# Designing a minibinder against YtxJ

The target is YtxJ, a redox-active protein of the bacillithiol system, from Bacteroidota.

Target sequence: MDFFDFSPSISLEDIEKRSEKRRQIILKHSTRCIISSMALRNLTQCDAEADCWVLDLLNHRELSNEISVRYQITHQSPQIILLHHGEVQLSASHEQITCELLTKDYGQ

Its site spans strand residues F3, F4, D5, H29, V54 and D56, loop residues T31, R32 and C33, and helical residues I34, S37, M38, L40, R41 and T44.

Starting binder, 63 residues: GLSYQEMYDIAKEFYKQGKSAEELRERLKNEPIYVFLYANSYLSKLEAGATEEEMEEIVKIFQ

Predicted starting complex, target first:
């Protein structure tokens, strides 16, 4: 799995377009929260075929709100949103963020 | 890649030298973004007054 900084220079439309070729994960992450740091650790050890866009919640509140509105998913911290073929495939929060969720065969 | 102990060791060095988060980002620019996020979290905790004992316990959780 490859990791990228999700900055405001990257649009949700860009991530959706990228999801046509390879699964895209948005990770809402708080650097002050141990649960969030443990979720990130689980993802760094995952060999799933995906790109992971790490959104720093302390500095990108507006983008976090945009994500919640666009996908109609209530904000949680930490939270993942998995995109494939421009569509949300799953979301998970807190301790439910596991590598097993990403290695399941969704959308065969 | 860097271990969590190595990320913490870099953060300690930067804290002792009074270096900024921007300098830390430049130092780690060729690593995956999560390496900077962990190291900067450790640097921020040290700047907030976390003891070395407290930091070592935190780093142990991730090993």
């Amino acid at each position: 799995m490859d990791f990228f900084d999700f900055s405001p220079s990257i649009s949700l439309e860009d991530i959706e377009k990228r999801s046509e070729k390879r699964r895209q994960i948005i990770l809402k992450h708080s650097t002050r929260c141990i649960i969030s740091s443990m979720a990130l650790r689980n993802l760094t050890q995952c060999d799933a075929e995906a790109d992971c866009w790490v959104l720093d919640l302390l500095n990108h509140r507006e983008l976090s709100n945009e994500i919640s509105v666009r996908y109609q998913i209530t904000h949680q911290s930490p939270q993942i949103i998995l995109l494939h073929h421009g569509e949300v495939q799953l979301s998970a929060s807190h301790e439910q963020i596991t590598c097993e969720l990403l290695t399941k065969d969704y959308g065969q | 890649g860097l271990s969590y102990q190595e990320m913490y060791d870099i953060a300690k060095e930067f804290y002792k030298q009074g270096k900024s988060a921007e300098e830390l980002r430049e130092r780690l620019k060729n690593e995956p973004i999560y390496v900077f996020l962990y190291a900067n979290s450790y640097l921020s905790k040290l700047e907030a007054g976390a003891t070395e004992e407290e930091m070592e316990e935190i780093v142990k959780i991730f090993q």

All structures and outcomes here are computed, and none is measured. Each candidate is made from the best design so far, called the parent, and compared with it. Edits always refer to binder residues.

## Candidate 1: I33A

Q: Binder I33, in helix 3, packs against target F3, F4 and D5. What happens to predicted binding with I33A?

A: It deteriorates, and the parent stays. No reliable bound arrangement emerges, suggesting that the starting interface depends on this isoleucine's contacts.

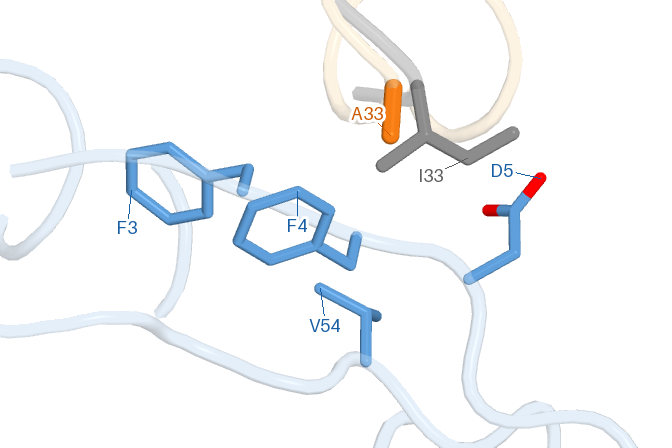
I33A near target F3, F4, D5 and V54, with the old side chain gray, the new one orange and target residues blue. The close-ups each come from a single predicted structure, whose polar contacts are dashed; the text counts only contacts that most of the models share.

## Candidate 2: Y34I/Y38F/K45Q

Q: In helix 3, binder Y34 packs against target F3, L40 and T44. Binder Y38 touches target S37 and L40 and hydrogen-bonds to the backbone of S37 and R41, while binder K45 grazes target T31. True or false: Y34I/Y38F/K45Q would boost predicted affinity.

A: True, by a large margin, and this becomes the parent. The isoleucine keeps the old partners, the phenylalanine packs against target L40, R41 and T44, and the glutamine touches R32 and hydrogen-bonds to S37 and the T31 backbone. Binder S41 switches its hydrogen bond to target H29, and binder S44 gains one to T31. Nonpolar packing beside a polar network plausibly suits the site, though no edit can be credited alone.

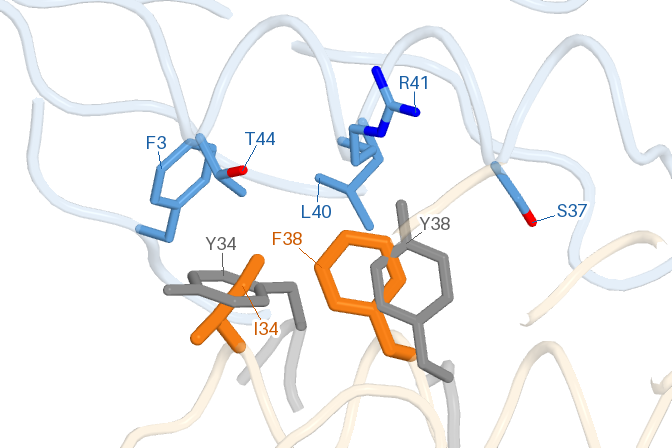
Y38F and Y34I near target F3, S37, L40, R41 and T44.

## Candidate 3: F62N

Q: Binder F62, in helix 4, rests on target I34, S37, M38 and R41. Is F62N predicted to be beneficial, detrimental or neutral?

A: Strongly detrimental. Asparagine hydrogen-bonds to target S37, but the ring's packing disappears, as do the bonds from binder S41 to target H29 and binder Q45 to target S37. A small polar group probably covers this patch poorly.

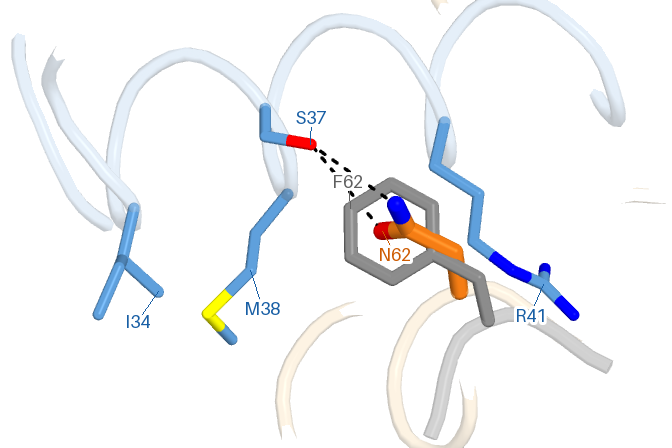
F62N near target I34, S37, M38 and R41.

## Candidate 4: I58K

Q: Binder I58, in helix 4, packs against target I34. What happens to predicted affinity when I58K is introduced?

A: It falls sharply. Lysine still touches target I34, but binder Q45 loses its hydrogen bonds and binder S41 leaves target H29. A charge at this nonpolar contact may unsettle the neighboring network.

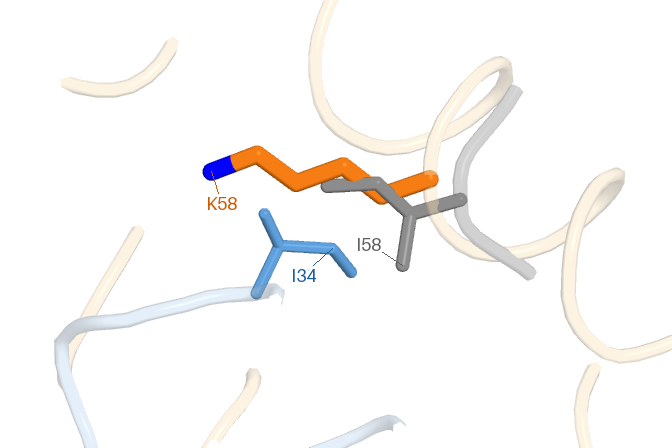
I58K beside target I34.

## Candidate 5: R25N/S41L/I58M

Q: Binder R25, in helix 2, forms a salt bridge with target D5. Binder S41, in helix 3, bonds to target H29 and touches T31, and binder I58 meets target I34. Is the target predicted to be bound less tightly after R25N/S41L/I58M?

A: Yes, much less tightly. Methionine keeps its contact, but asparagine has no steady partner, and leucine gives up the hydrogen bond and rests on target R32. The lost polar pairings are plausible causes, though their effects cannot be separated.

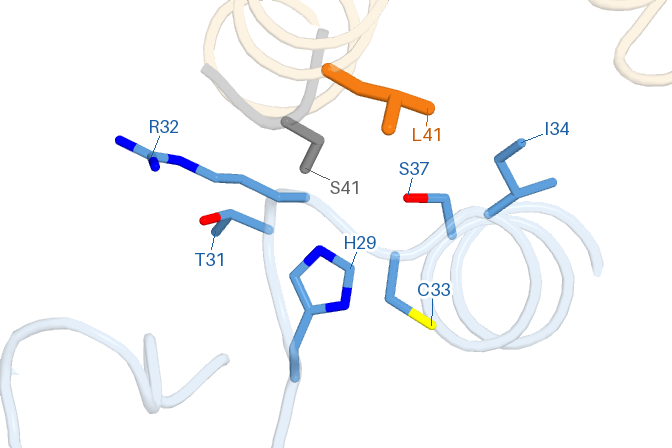
S41L near target H29, T31, R32, C33, I34 and S37.

## Candidate 6: I33A

Q: In the current parent, binder I33 packs against target F3 and D5. What happens to predicted binding when this design carries I33A?

A: It improves, and I33A joins Y34I/Y38F/K45Q in the parent. Alanine only brushes target F3, F4 and D5, so contacts do not explain the gain. Perhaps the remodeled helix now anchors the binder and settles better with less bulk here. The same edit hurt the starting design, so background matters.

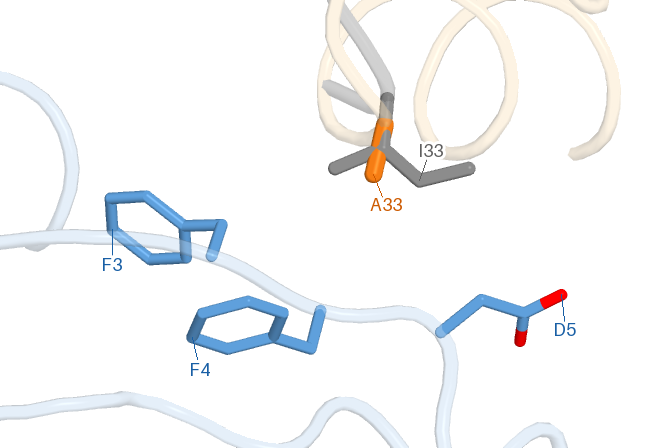
I33A near target F3, F4 and D5.

## Candidate 7: Y4R/S41E/A48G

Q: Binder Y4, in helix 1, packs against target R41. Binder S41 bonds to target H29 and touches T31, and binder A48, in helix 3, touches target R32. True or false: Y4R/S41E/A48G would raise predicted affinity.

A: False; it drops steeply. Glutamate bonds to target H29 and S37 and forms a salt bridge with R41, but the new arginine puts a like charge near that same R41, and glycine hardly reaches R32. Repulsion, crowding or glycine's weak helix propensity could each contribute.

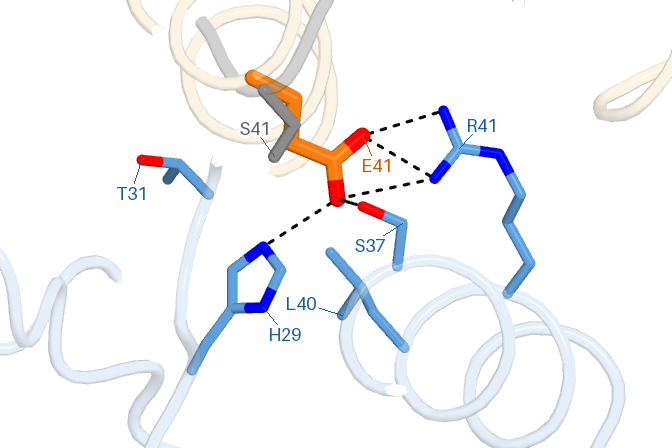
S41E near target H29, T31, S37, L40 and R41.

## Candidate 8: R25I

Q: Binder R25 pairs with target D5. Which label fits the prediction for R25I: beneficial, detrimental or neutral?

A: Detrimental, severely so. The complex cannot be modeled with confidence. Isoleucine has no charge to offer the aspartate, which suggests that the salt bridge helps position the binder.

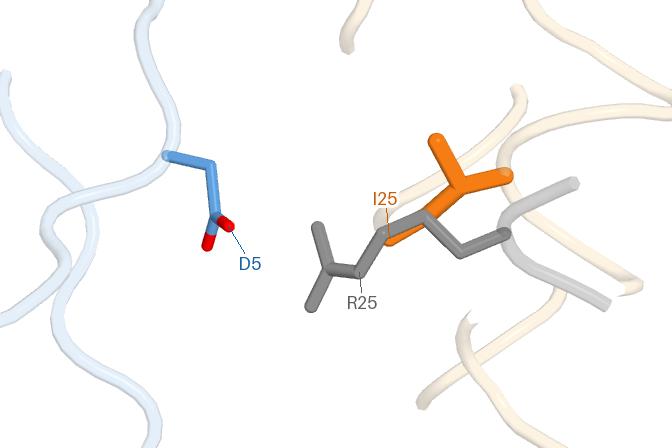
R25I beside target D5.

## Candidate 9: A33F/F38I/I58M

Q: Binder A33 brushes target F3, F4 and D5, binder F38 packs against target L40, R41 and T44, and binder I58 touches target I34. How does predicted affinity respond to A33F/F38I/I58M?

A: It falls greatly, with no dependable placement on the target. All the new residues are hydrophobic, so shape may be the problem, although no single edit can be blamed.

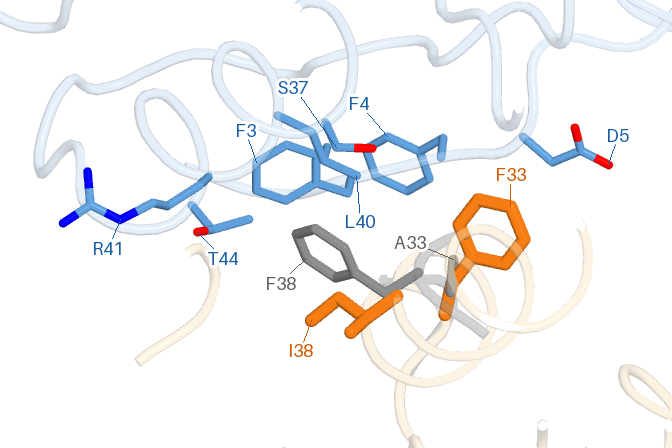
A33F and F38I near target F3, F4, D5, S37, L40, R41 and T44.

## Candidate 10: R25K/A48L/F62Y

Q: Binder R25 pairs with target D5, and binder A48 touches target R32. Binder F62 covers target I34, S37, M38 and R41, with its backbone bonded to R41. Does the prediction show looser binding after R25K/A48L/F62Y?

A: Yes, far looser. Lysine keeps the salt bridge and leucine still touches target R32. Tyrosine leaves target I34 but adds hydrogen bonds to the backbone of S37 and M38. These modest changes do not explain so large a loss.

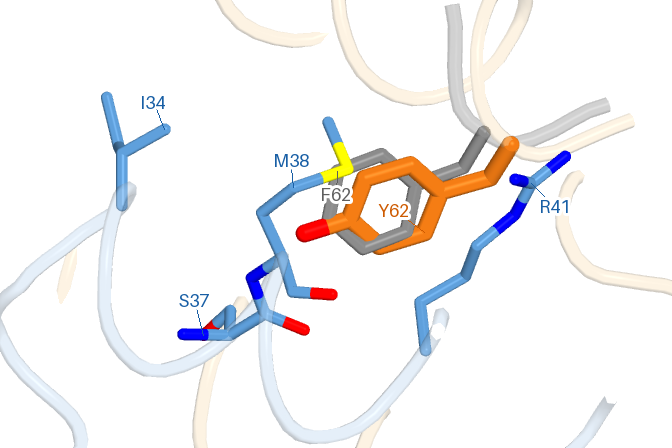
F62Y near target I34, S37, M38 and R41.

## Candidate 11: Q5R/I34Y/S41Y

Q: Binder Q5, in helix 1, has no steady target contact. Binder I34 packs against target F3, L40 and T44, and binder S41 meets target H29 and T31. What happens to modeled binding with Q5R/I34Y/S41Y?

A: It deteriorates greatly, and no convincing complex forms. The tyrosines may overfill the contact face of helix 3, but their shares are unknown.

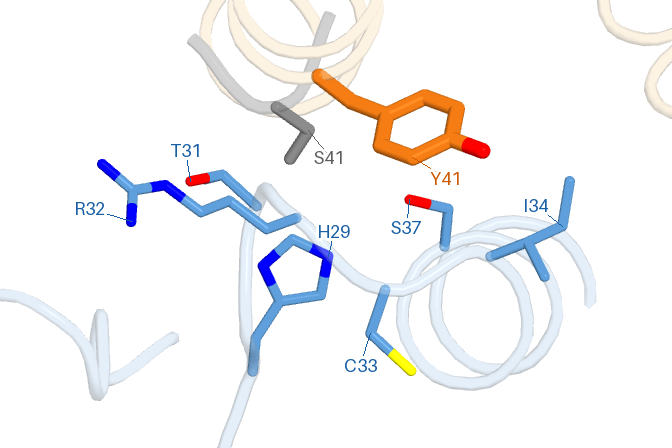
S41Y near target H29, T31, R32, C33, I34 and S37.

## Candidate 12: R25K/A33L/L37N

Q: Binder R25 pairs with target D5, and binder A33 lightly touches target F3, F4 and D5. Binder L37, in helix 3, packs against target D5 and V54. True or false: R25K/A33L/L37N would increase predicted affinity.

A: False; it goes far down. Leucine packs against target F4 and D5, but lysine now hardly reaches D5, and asparagine only skims L40 and V54. The grip on the target's strands probably weakens overall.

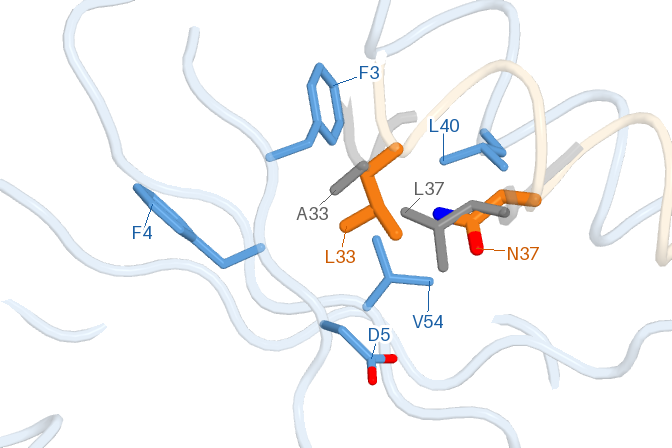
L37N and A33L near target F3, F4, D5, L40 and V54.

## Candidate 13: A33M/F36A/F62Y

Q: In helix 3, binder A33 grazes target F3, F4 and D5, and binder F36 grazes D5. Binder F62 lies on target I34, S37, M38 and R41. Is A33M/F36A/F62Y expected to be beneficial, detrimental or neutral?

A: Highly detrimental, with no trustworthy bound structure. Enlarging binder position 33 and adding a hydroxyl at 62 both recur in losing candidates, but neither is tested alone.

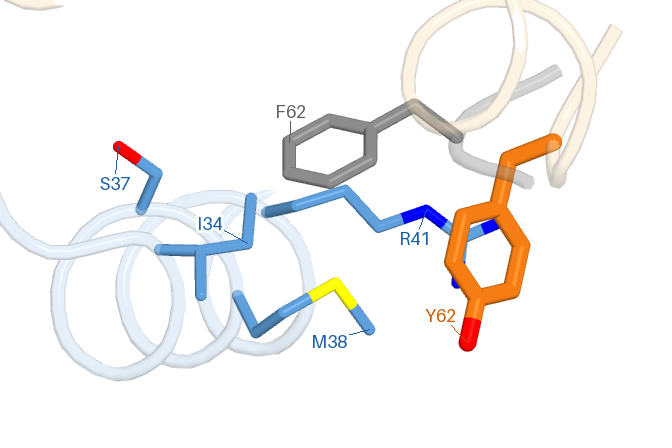
F62Y, overlaid on the parent's pose, near target I34, S37, M38 and R41.

## Candidate 14: R25L

Q: Binder R25 makes its salt bridge with target D5. What happens to predicted affinity on introducing R25L?

A: It falls sharply. Leucine finds no steady partner, and binder Q45 loses its bond to the target T31 backbone. As with isoleucine, a nonpolar chain apparently cannot replace the charge pair.

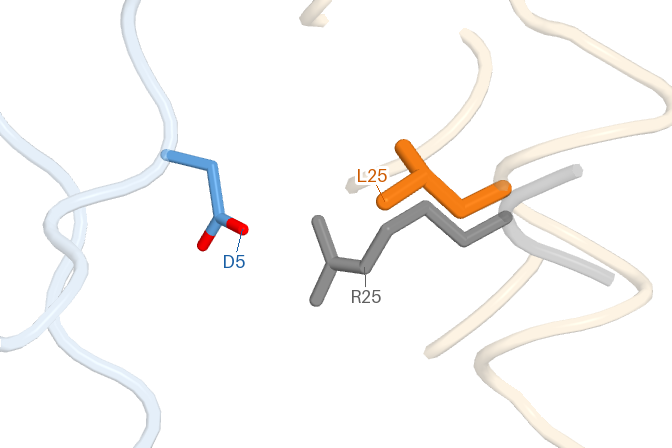
R25L beside target D5.

## Candidate 15: F38D

Q: Binder F38 packs against target L40, R41 and T44. Is the target expected to be held less tightly after F38D?

A: Yes, far less tightly, and the binder's placement becomes uncertain. Although target R41 offers an opposite charge, this spot probably needs a broad nonpolar surface that aspartate lacks.

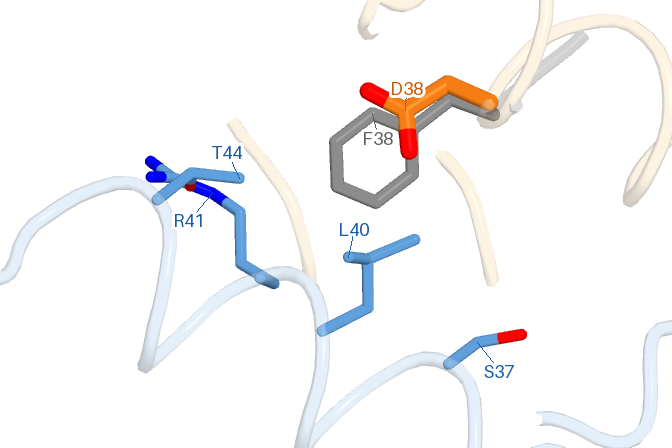
F38D near target S37, L40, R41 and T44.

## Candidate 16: Y42F

Q: Binder Y42, in helix 3, makes no steady target contact. What happens to predicted binding with Y42F?

A: It improves, and Y42F is carried into the parent. Phenylalanine has no steady contact either, and a hydrogen bond from binder S44 to target R32 disappears, so contacts do not explain the gain. Removing the hydroxyl might help the binder's own packing.

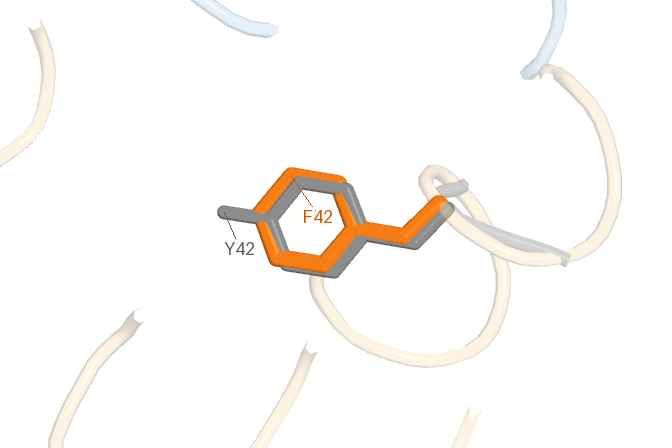
Y42F, with no target residue close enough to be drawn.

## Candidate 17: S41Y

Q: Binder S41 hydrogen-bonds to target H29. True or false: S41Y would strengthen predicted affinity.

A: False; it drops greatly. Tyrosine packs against target T31 and S37, but the H29 bond is lost, as is the bond from binder Q45 to target S37. Candidates with leucine or glutamate here also lose, consistent with a need for a small polar residue.

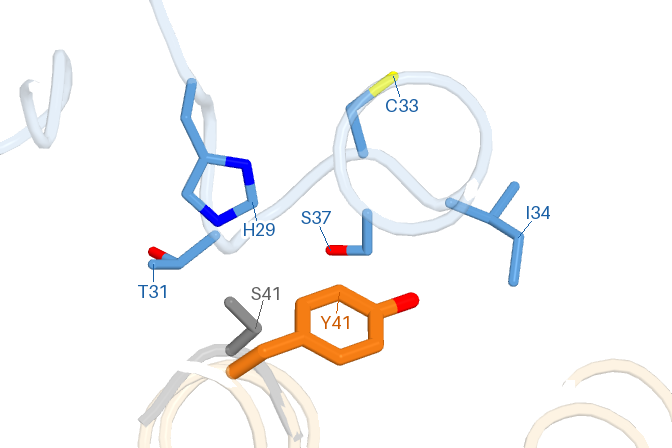
S41Y near target H29, T31, C33, I34 and S37.

## The resulting design

The best design carries I33A/Y34I/Y38F/Y42F/K45Q. Its interface is confidently modeled, and its predicted binding is far better than the starting binder's.

Final sequence: GLSYQEMYDIAKEFYKQGKSAEELRERLKNEPAIVFLFANSFLSQLEAGATEEEMEEIVKIFQ

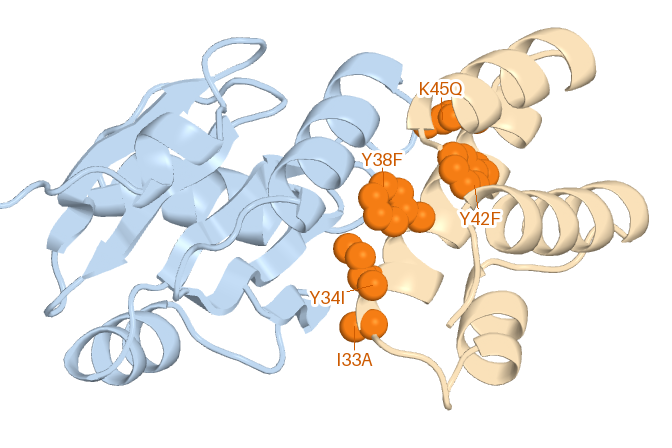
The whole final complex, with the target pale blue, the binder pale orange and side chains that differ from the start as orange spheres.

## What this target wants from a binder

The predictions favor a hydrophobic face on helix 3, with binder I34 and F38 against target L40 and T44, and binder L37 against target V54. Helix 4 extends that face, with binder I58 on target I34 and the ring of binder F62 on target M38 and R41.

They also favor specific polar partners: binder R25 for target D5, the small binder S41 for target H29, binder S44 for target T31, and binder Q45 for target T31 and S37. Alanine at binder position 33 is preferred once helix 3 is remodeled, and phenylalanine at 42 helps without a steady target contact.

The predictions argue against charged or small polar residues at binder positions 38, 58 and 62, nonpolar replacements at 25, and bulk at 41. Extra hydrogen bonds or salt bridges are no guarantee of better modeled binding.